# Mutating a nanobody against a DUF5666 domain-containing protein

The surface this nanobody covers, on a DUF5666 domain-containing protein from Sphingomonadaceae, consists mostly of strands, where hydrophobic side chains lie among lysines and arginines.

Target sequence: MKFKTLSIALALIATPALAHGDDKPRHGGQVVEVGETVFELVRAPAGVSLYVMEDGDEVPAAGMMGKLFVTTGAQRSEIVLTPAAKNQFVAKGAKIAVGSKVGVLLIDRKTQARQTATFAVK

Starting nanobody: QVQLVESGGGLAKPGGSLRLSCVATGTINSRGIMGWYRQAPGKDRELVAEILTKDQGMYADSVKGRFTISRDDAKNAVYLQMSDLKSEDTAVYYCNILIFDVSPGGMRVTDYWGQGTRVTVSS

Here is the predicted structure of the unmutated complex.
Amino acid sequence: MKFKTLSIALALIATPALAHGDDKPRHGGQVVEVGETVFELVRAPAGVSLYVMEDGDEVPAAGMMGKLFVTTGAQRSEIVLTPAAKNQFVAKGAKIAVGSKVGVLLIDRKTQARQTATFAVK
Amino acid sequence: QVQLVESGGGLAKPGGSLRLSCVATGTINSRGIMGWYRQAPGKDRELVAEILTKDQGMYADSVKGRFTISRDDAKNAVYLQMSDLKSEDTAVYYCNILIFDVSPGGMRVTDYWGQGTRVTVSS
């Protein structure tokens, strides 16, 4: 019958919605806002973290799952995110180079709602 | 170009089992989420199960405990093991693969769908 074309909607959302500009990073990382959702990517020696806020509230990482899709030059890789405390997702030991493009996919396990974002790592 | 080839549908009795398979071919630069949807006559398509990593599957409430989704990334394949089949499981089952392509120009997310494989559960 009718198919919902998720690819079309997601491709159109790739345009950043920075109506207010970037919020100050809460964890010293890089911030991207998509609609009411704020993503913060933190690259540290021990690994990579992603923090999620929605409308000023922490979005619990528990009950969600996620993956990063990283493109560095011609190389492509995937990084599995693990929920940690509060609104933090972690990938221990993961490295993301400056100049990389990073796609974010988060999925709520209960509702199957999907969230996407993209970072240009500086 | 990605193409999906589904197999494993057919006729089953209530309480029976079927295994659906979906193999993706073509250029697959990233493997996002893979899943199975179904559509019964006169109804909207609904999610059955989807899987992000080999260890992270999700299921519709109506199939929890009866269906198991799995993926084999080396074969670009996703499987649905259906057990304890019921008449309400009768539907066309569609394989779905969501592929992320991240480039200097941005992120492109594309859904690919199979042609469907029919599952009929009848006494």

All structures and outcomes here are computed, with no affinity measurements behind them. Residues are numbered sequentially along each chain, not by an antibody scheme. Each design mutates the running best, initially the starting nanobody.

## Design 1: G32E and F100W

G32 in CDR1 grazes target K67 and F69, while F100 in CDR3 rests against target F69, L105 and T116. The predicted effect of G32E with F100W is strongly unfavorable for binding.

No reliable pose emerges. Either larger side chain could crowd the area around target F69, and both mutations are dropped.

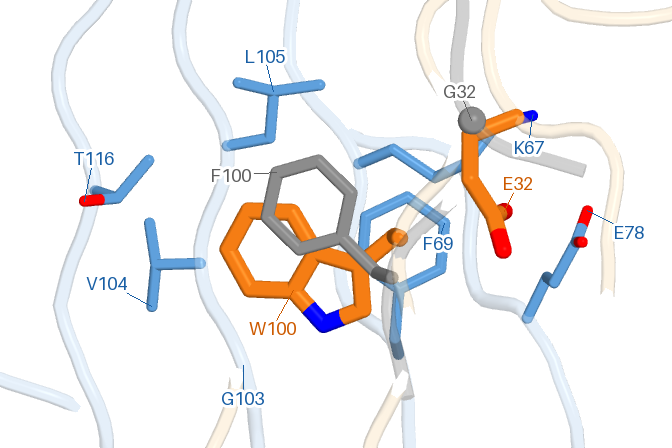
G32E and F100W near target K67, F69 and L105, with old side chains gray, new ones orange and target residues blue. Only one of the repeated predictions is pictured each time, with dashes for its possible hydrogen bonds; the text counts only contacts that most of the models share.

## Design 2: F100Y

This mutation adds a hydroxyl to the ring lying against target F69, L105 and T116. Following F100Y, predicted binding is enhanced, making this the running best.

Y100 keeps target F69 and L105 and hydrogen-bonds to target R114. The pose shifts, adding hydrogen bonds from the binder's G32 backbone to target K67 and E78, and from binder Q56 to the target L81 backbone. Tyrosine probably suits this spot by combining aromatic packing with a polar tip.

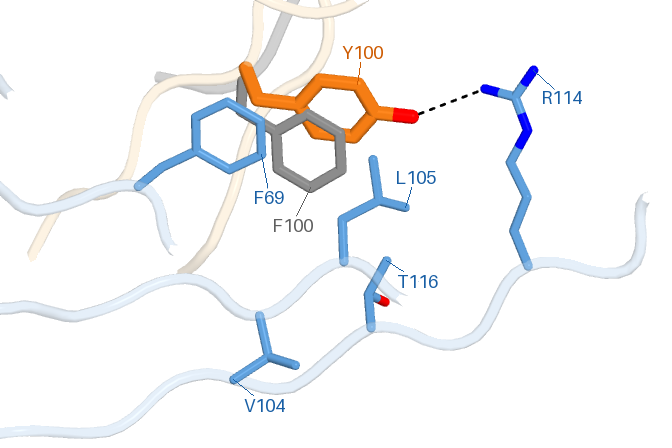
F100Y beside target F69, L105 and R114.

## Design 3: G32P and I33F

In CDR1, the G32 backbone bonds to target K67 and E78, and I33 touches target L105. Modelled with the target, the G32P/I33F variant is seemingly a much weaker binder.

It cannot be placed with confidence and is discarded. Proline removes a backbone hydrogen-bond donor and restricts the loop, while phenylalanine adds bulk; either could be responsible.

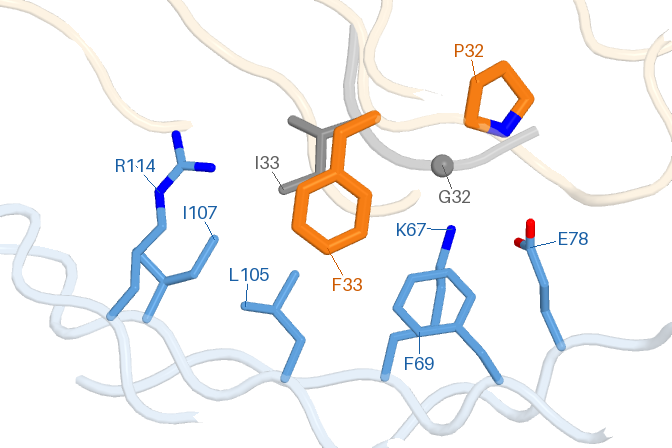
G32P and I33F laid onto the earlier pose, near target K67, E78 and L105.

## Design 4: V102I

Binder V102 in CDR3 contacts target K101, V102 and G103, and its backbone bonds to target T71. With V102I, binding is expected to decrease relative to the running best.

Isoleucine reaches target F69, but the bond to target T71 disappears, as do those made by binder G32 and Q56. The extra carbon may unsettle the wider interface, and valine stays.

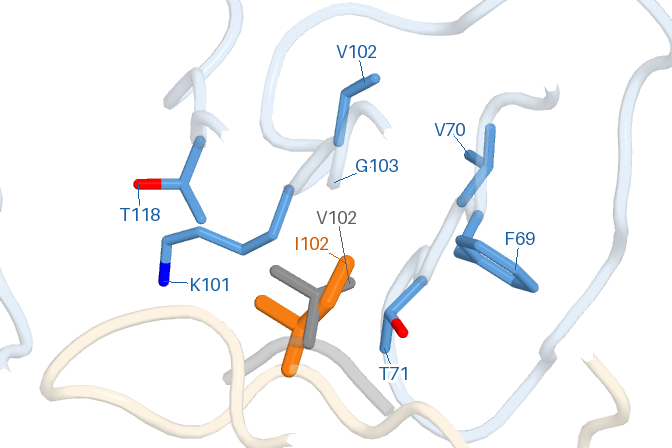
Binder V102I among target F69, T71, K101 and G103.

## Design 5: V102F

The same valine, beside target T71 and K101 through G103, now becomes aromatic. Incorporating V102F is predicted to leave affinity about the same.

The ring lies on target F69 and G103. Hydrogen bonds to target T71 and E78 go, along with binder Y100's to target R114. New ones from binder Y37 and E50 to target Q112 may compensate. The running best stands.

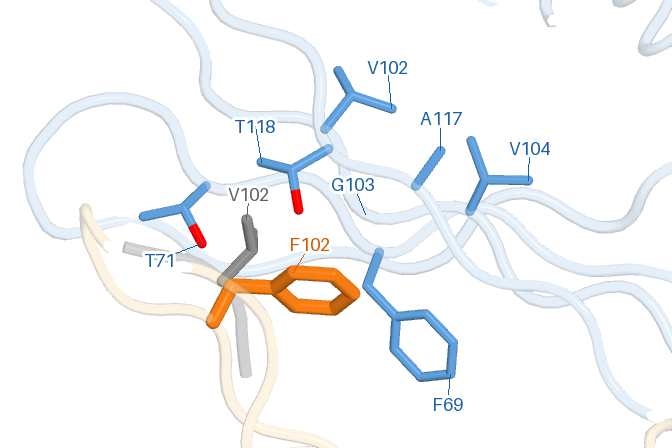
Binder V102F near target F69, T71 and G103.

## Design 6: L52M and G57W

In CDR2, L52 covers target M65, G66 and K67, and the G57 backbone bonds to target R109. Our model estimates that L52M with G57W diminishes binding.

Methionine keeps leucine's contacts and adds target L105, while tryptophan gains nothing for its size. Binder G32 loses its hydrogen bonds, suggesting a disturbance that reaches CDR1. Neither mutation can be blamed alone, and neither is kept.

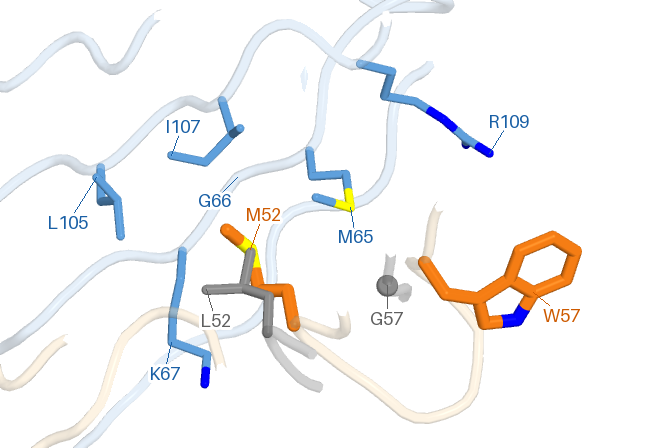
L52M and G57W beside target M65, K67 and R109.

## Design 7: N29L and Q56I

N29 in CDR1 only brushes target R76; Q56 in CDR2 touches target M65 and bonds to the target L81 backbone. The computed effect of N29L with Q56I is roughly neutral for binding.

L29 finds no lasting partner, and I56 retains target M65 but loses the hydrogen bond. A new backbone bond from binder S30 to target K67 may help offset the loss. The pair is not carried forward.

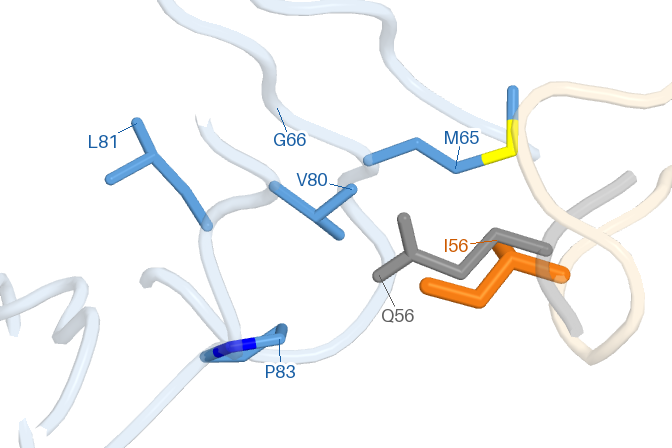
Q56I near target M65 and L81.

## Design 8: Q56V

Here Q56 changes alone, from its place between target M65 and L81. Following Q56V, predicted binding is reduced.

Valine still touches target M65, but its side chain cannot hydrogen-bond, and binder P104 leaves target K101. Glutamine stays. Its polar tip probably helps, though design 7 suggests the loss can be absorbed with a longer side chain or other changes.

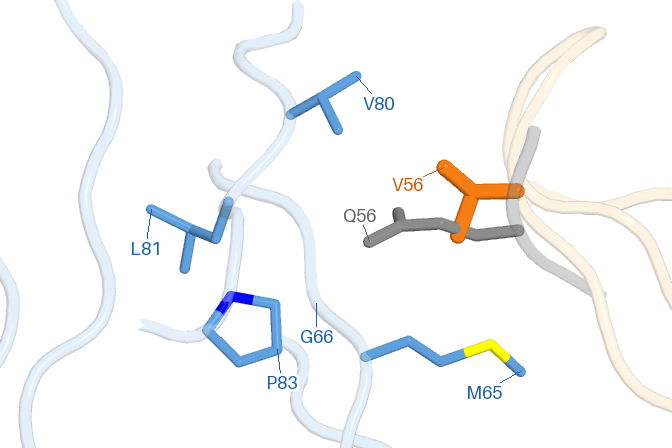
Q56V near target M65, G66 and L81.

## Design 9: T53S and M58N

In CDR2, T53 meets target V80, and M58 lies against target M65, R109 and Q112. The modelled T53S/M58N variant is seemingly a stronger binder and becomes the running best.

S53 keeps target V80, N58 bonds to the target R109 backbone, and binder Q56 adds a bond to the target G66 backbone. These amide bonds plausibly outweigh the hydrogen bonds lost by binder G32 and Y100, although neither mutation's share is isolated.

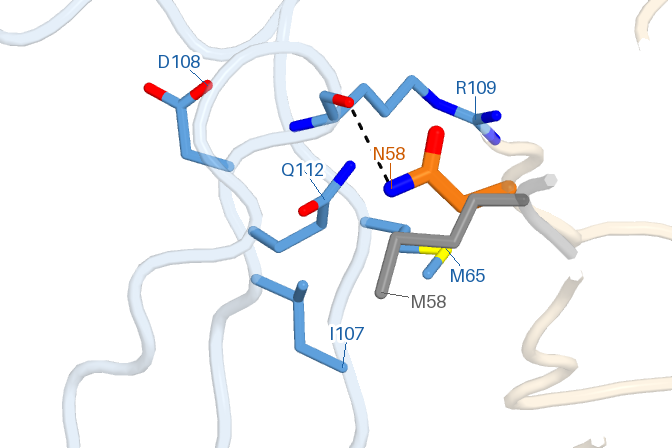
M58N beside target M65, R109 and Q112.

## Design 10: I33L

Binder I33 now contacts target L105, I107 and R114. Once I33L moves its side-chain branch, binding is expected to stay level with the running best.

Leucine retains only target I107, and binder E50 loses its salt bridge to target R114. Fresh packing by binder N29 and S30 on target R76 and F69 may balance this. The running best is unchanged.

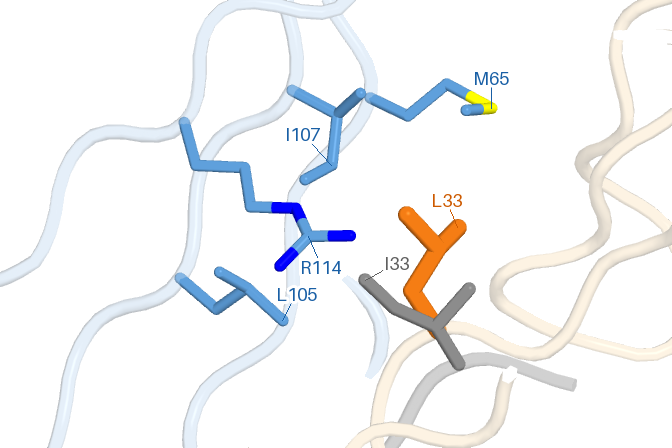
I33L near target L105, I107 and R114.

## Design 11: N29R and L52Y

Binder N29 skims target R76, while L52 nestles against target M65, G66, K67 and I107. Incorporating N29R and L52Y is predicted to reduce affinity sharply.

Without a dependable pose, the cause is uncertain. Tyrosine may not fit leucine's space, or arginine may repel target R76. Both are dropped.

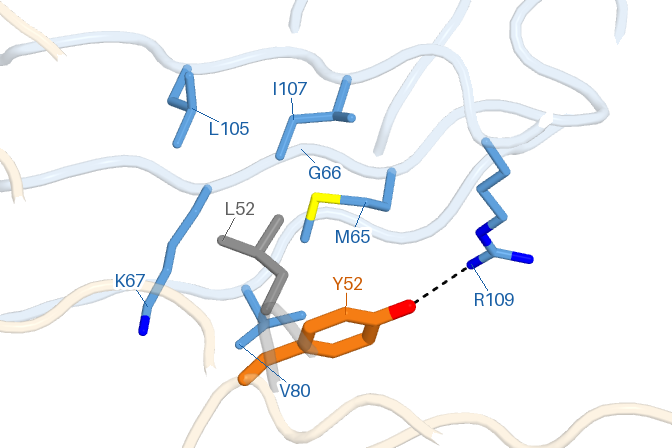
L52Y among target M65, G66, K67 and I107.

## Design 12: I33W and Q56Y

Binder I33 sits against target L105, I107 and R114, and Q56 bonds to the backbone of target G66 and L81. Our model estimates that I33W with Q56Y greatly diminishes binding.

The variant has no trustworthy placement and is set aside. Large rings may overfill either site, and tyrosine is unlikely to reproduce glutamine's bonds.

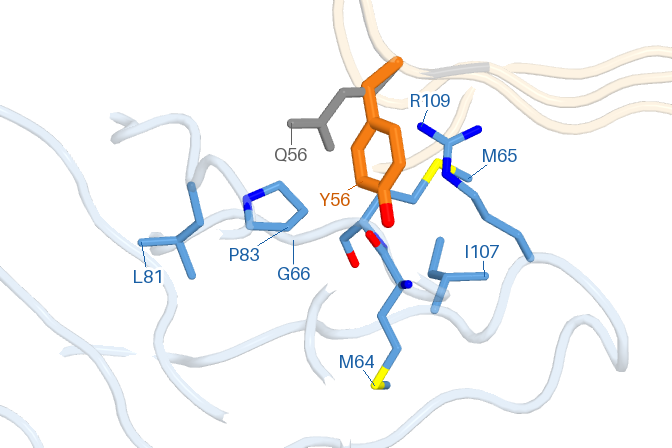
Q56Y laid onto the earlier pose, near target M65, G66 and L81.

## Design 13: I33L and I99R

Binder I33 touches target L105, I107 and R114, whereas I99 in CDR3 has no stable target contact. The predicted effect of I33L with I99R is favorable for binding, and both enter the running best.

L33 touches target I107, and R99 has no steady partner. Since I33L alone is neutral, the gain appears to need I99R, by itself or together with leucine. The contacts do not explain why.

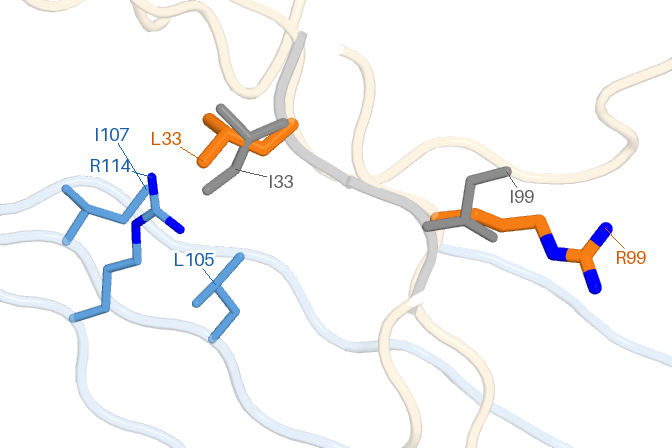
I33L and I99R with target L105, I107 and R114.

## Design 14: G32S and E50Q

Binder G32 lightly touches target K67 and F69; E50 in CDR2 contacts target M65 and forms a salt bridge with target R114. Following G32S and E50Q, computed binding is reduced.

Serine settles against target F69, while binder V102 loses that contact and others. Uncharged Q50 keeps target M65 but gives up the salt bridge. Either loss could contribute, and neither mutation is kept.

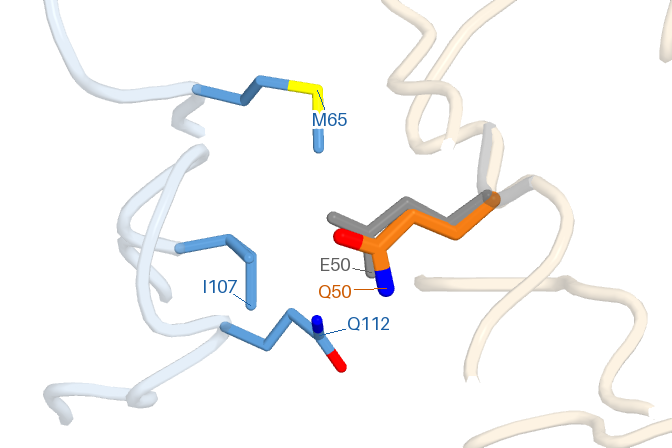
E50Q near target M65, I107 and Q112, with the old binder laid onto the new pose.

## Design 15: V102A

Binder V102 now contacts target F69, V70 and K101 through G103. The modelled V102A variant is seemingly no different as a binder.

Alanine keeps the backbone bond to target T71 and still touches target K101 and V102. Valine's additional packing apparently contributes little, but the running best stands.

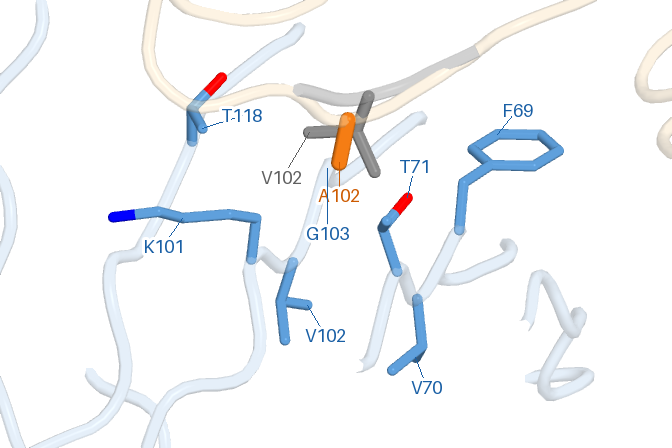
Binder V102A near target F69, T71 and K101.

## Design 16: S103M

S103 in CDR3 makes only glancing contact with target K101. With S103M, binding is expected to stay level with the running best.

Methionine finds no consistent partner, probably because this position faces solvent. Serine is retained.

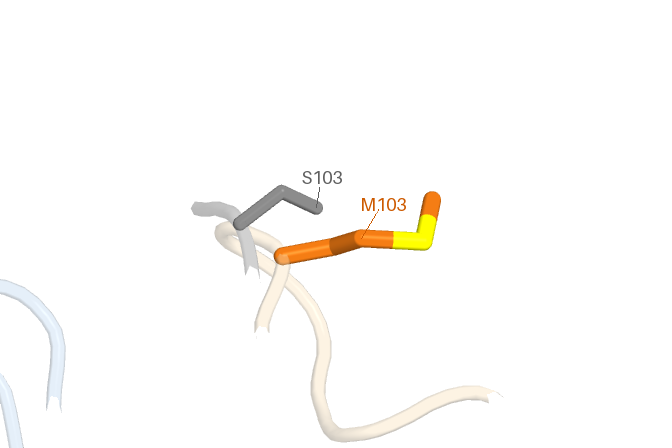
S103M, with no target residue close enough to be drawn.

## The overall best and what this target wants

Design 13 is the overall best, carrying I33L, T53S, M58N, I99R and F100Y. It is predicted to bind far better than the starting nanobody, with a confidently modelled interface.

Final sequence: QVQLVESGGGLAKPGGSLRLSCVATGTINSRGLMGWYRQAPGKDRELVAEILSKDQGNYADSVKGRFTISRDDAKNAVYLQMSDLKSEDTAVYYCNILRYDVSPGGMRVTDYWGQGTRVTVSS

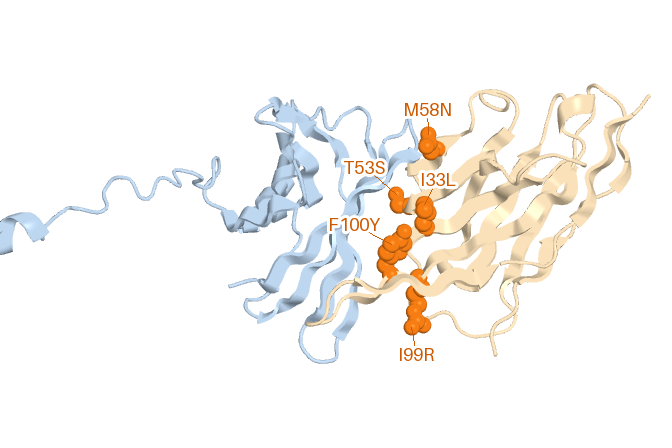
The final complex, with the target pale blue, the binder pale orange and side chains that differ from the start as orange spheres.

The predictions favor moderately sized hydrophobic side chains over the target's strands: binder L33 on target I107, and binder L52 across target M65 through K67. Tyrosine is preferred to phenylalanine at binder position 100, over target F69 and L105. Binder position 102 follows no simple size rule, accepting valine, alanine or phenylalanine while isoleucine fares worse.

Around this packing, they favor polar groups that meet the target's backbone: the amide of binder Q56 at target G66 and L81, and that of N58, introduced together with S53, at target R109. The best design also keeps binder Y37 and acidic E50 against target R114, and carries R99, whose benefit remains unexplained.

They disfavor valine at binder position 56, and designs that replace binder G32, neutralize E50 or put aromatic rings at positions 33 or 52. Apart from Q56V, these warnings come from paired mutations, so they apply most firmly to the combinations tried.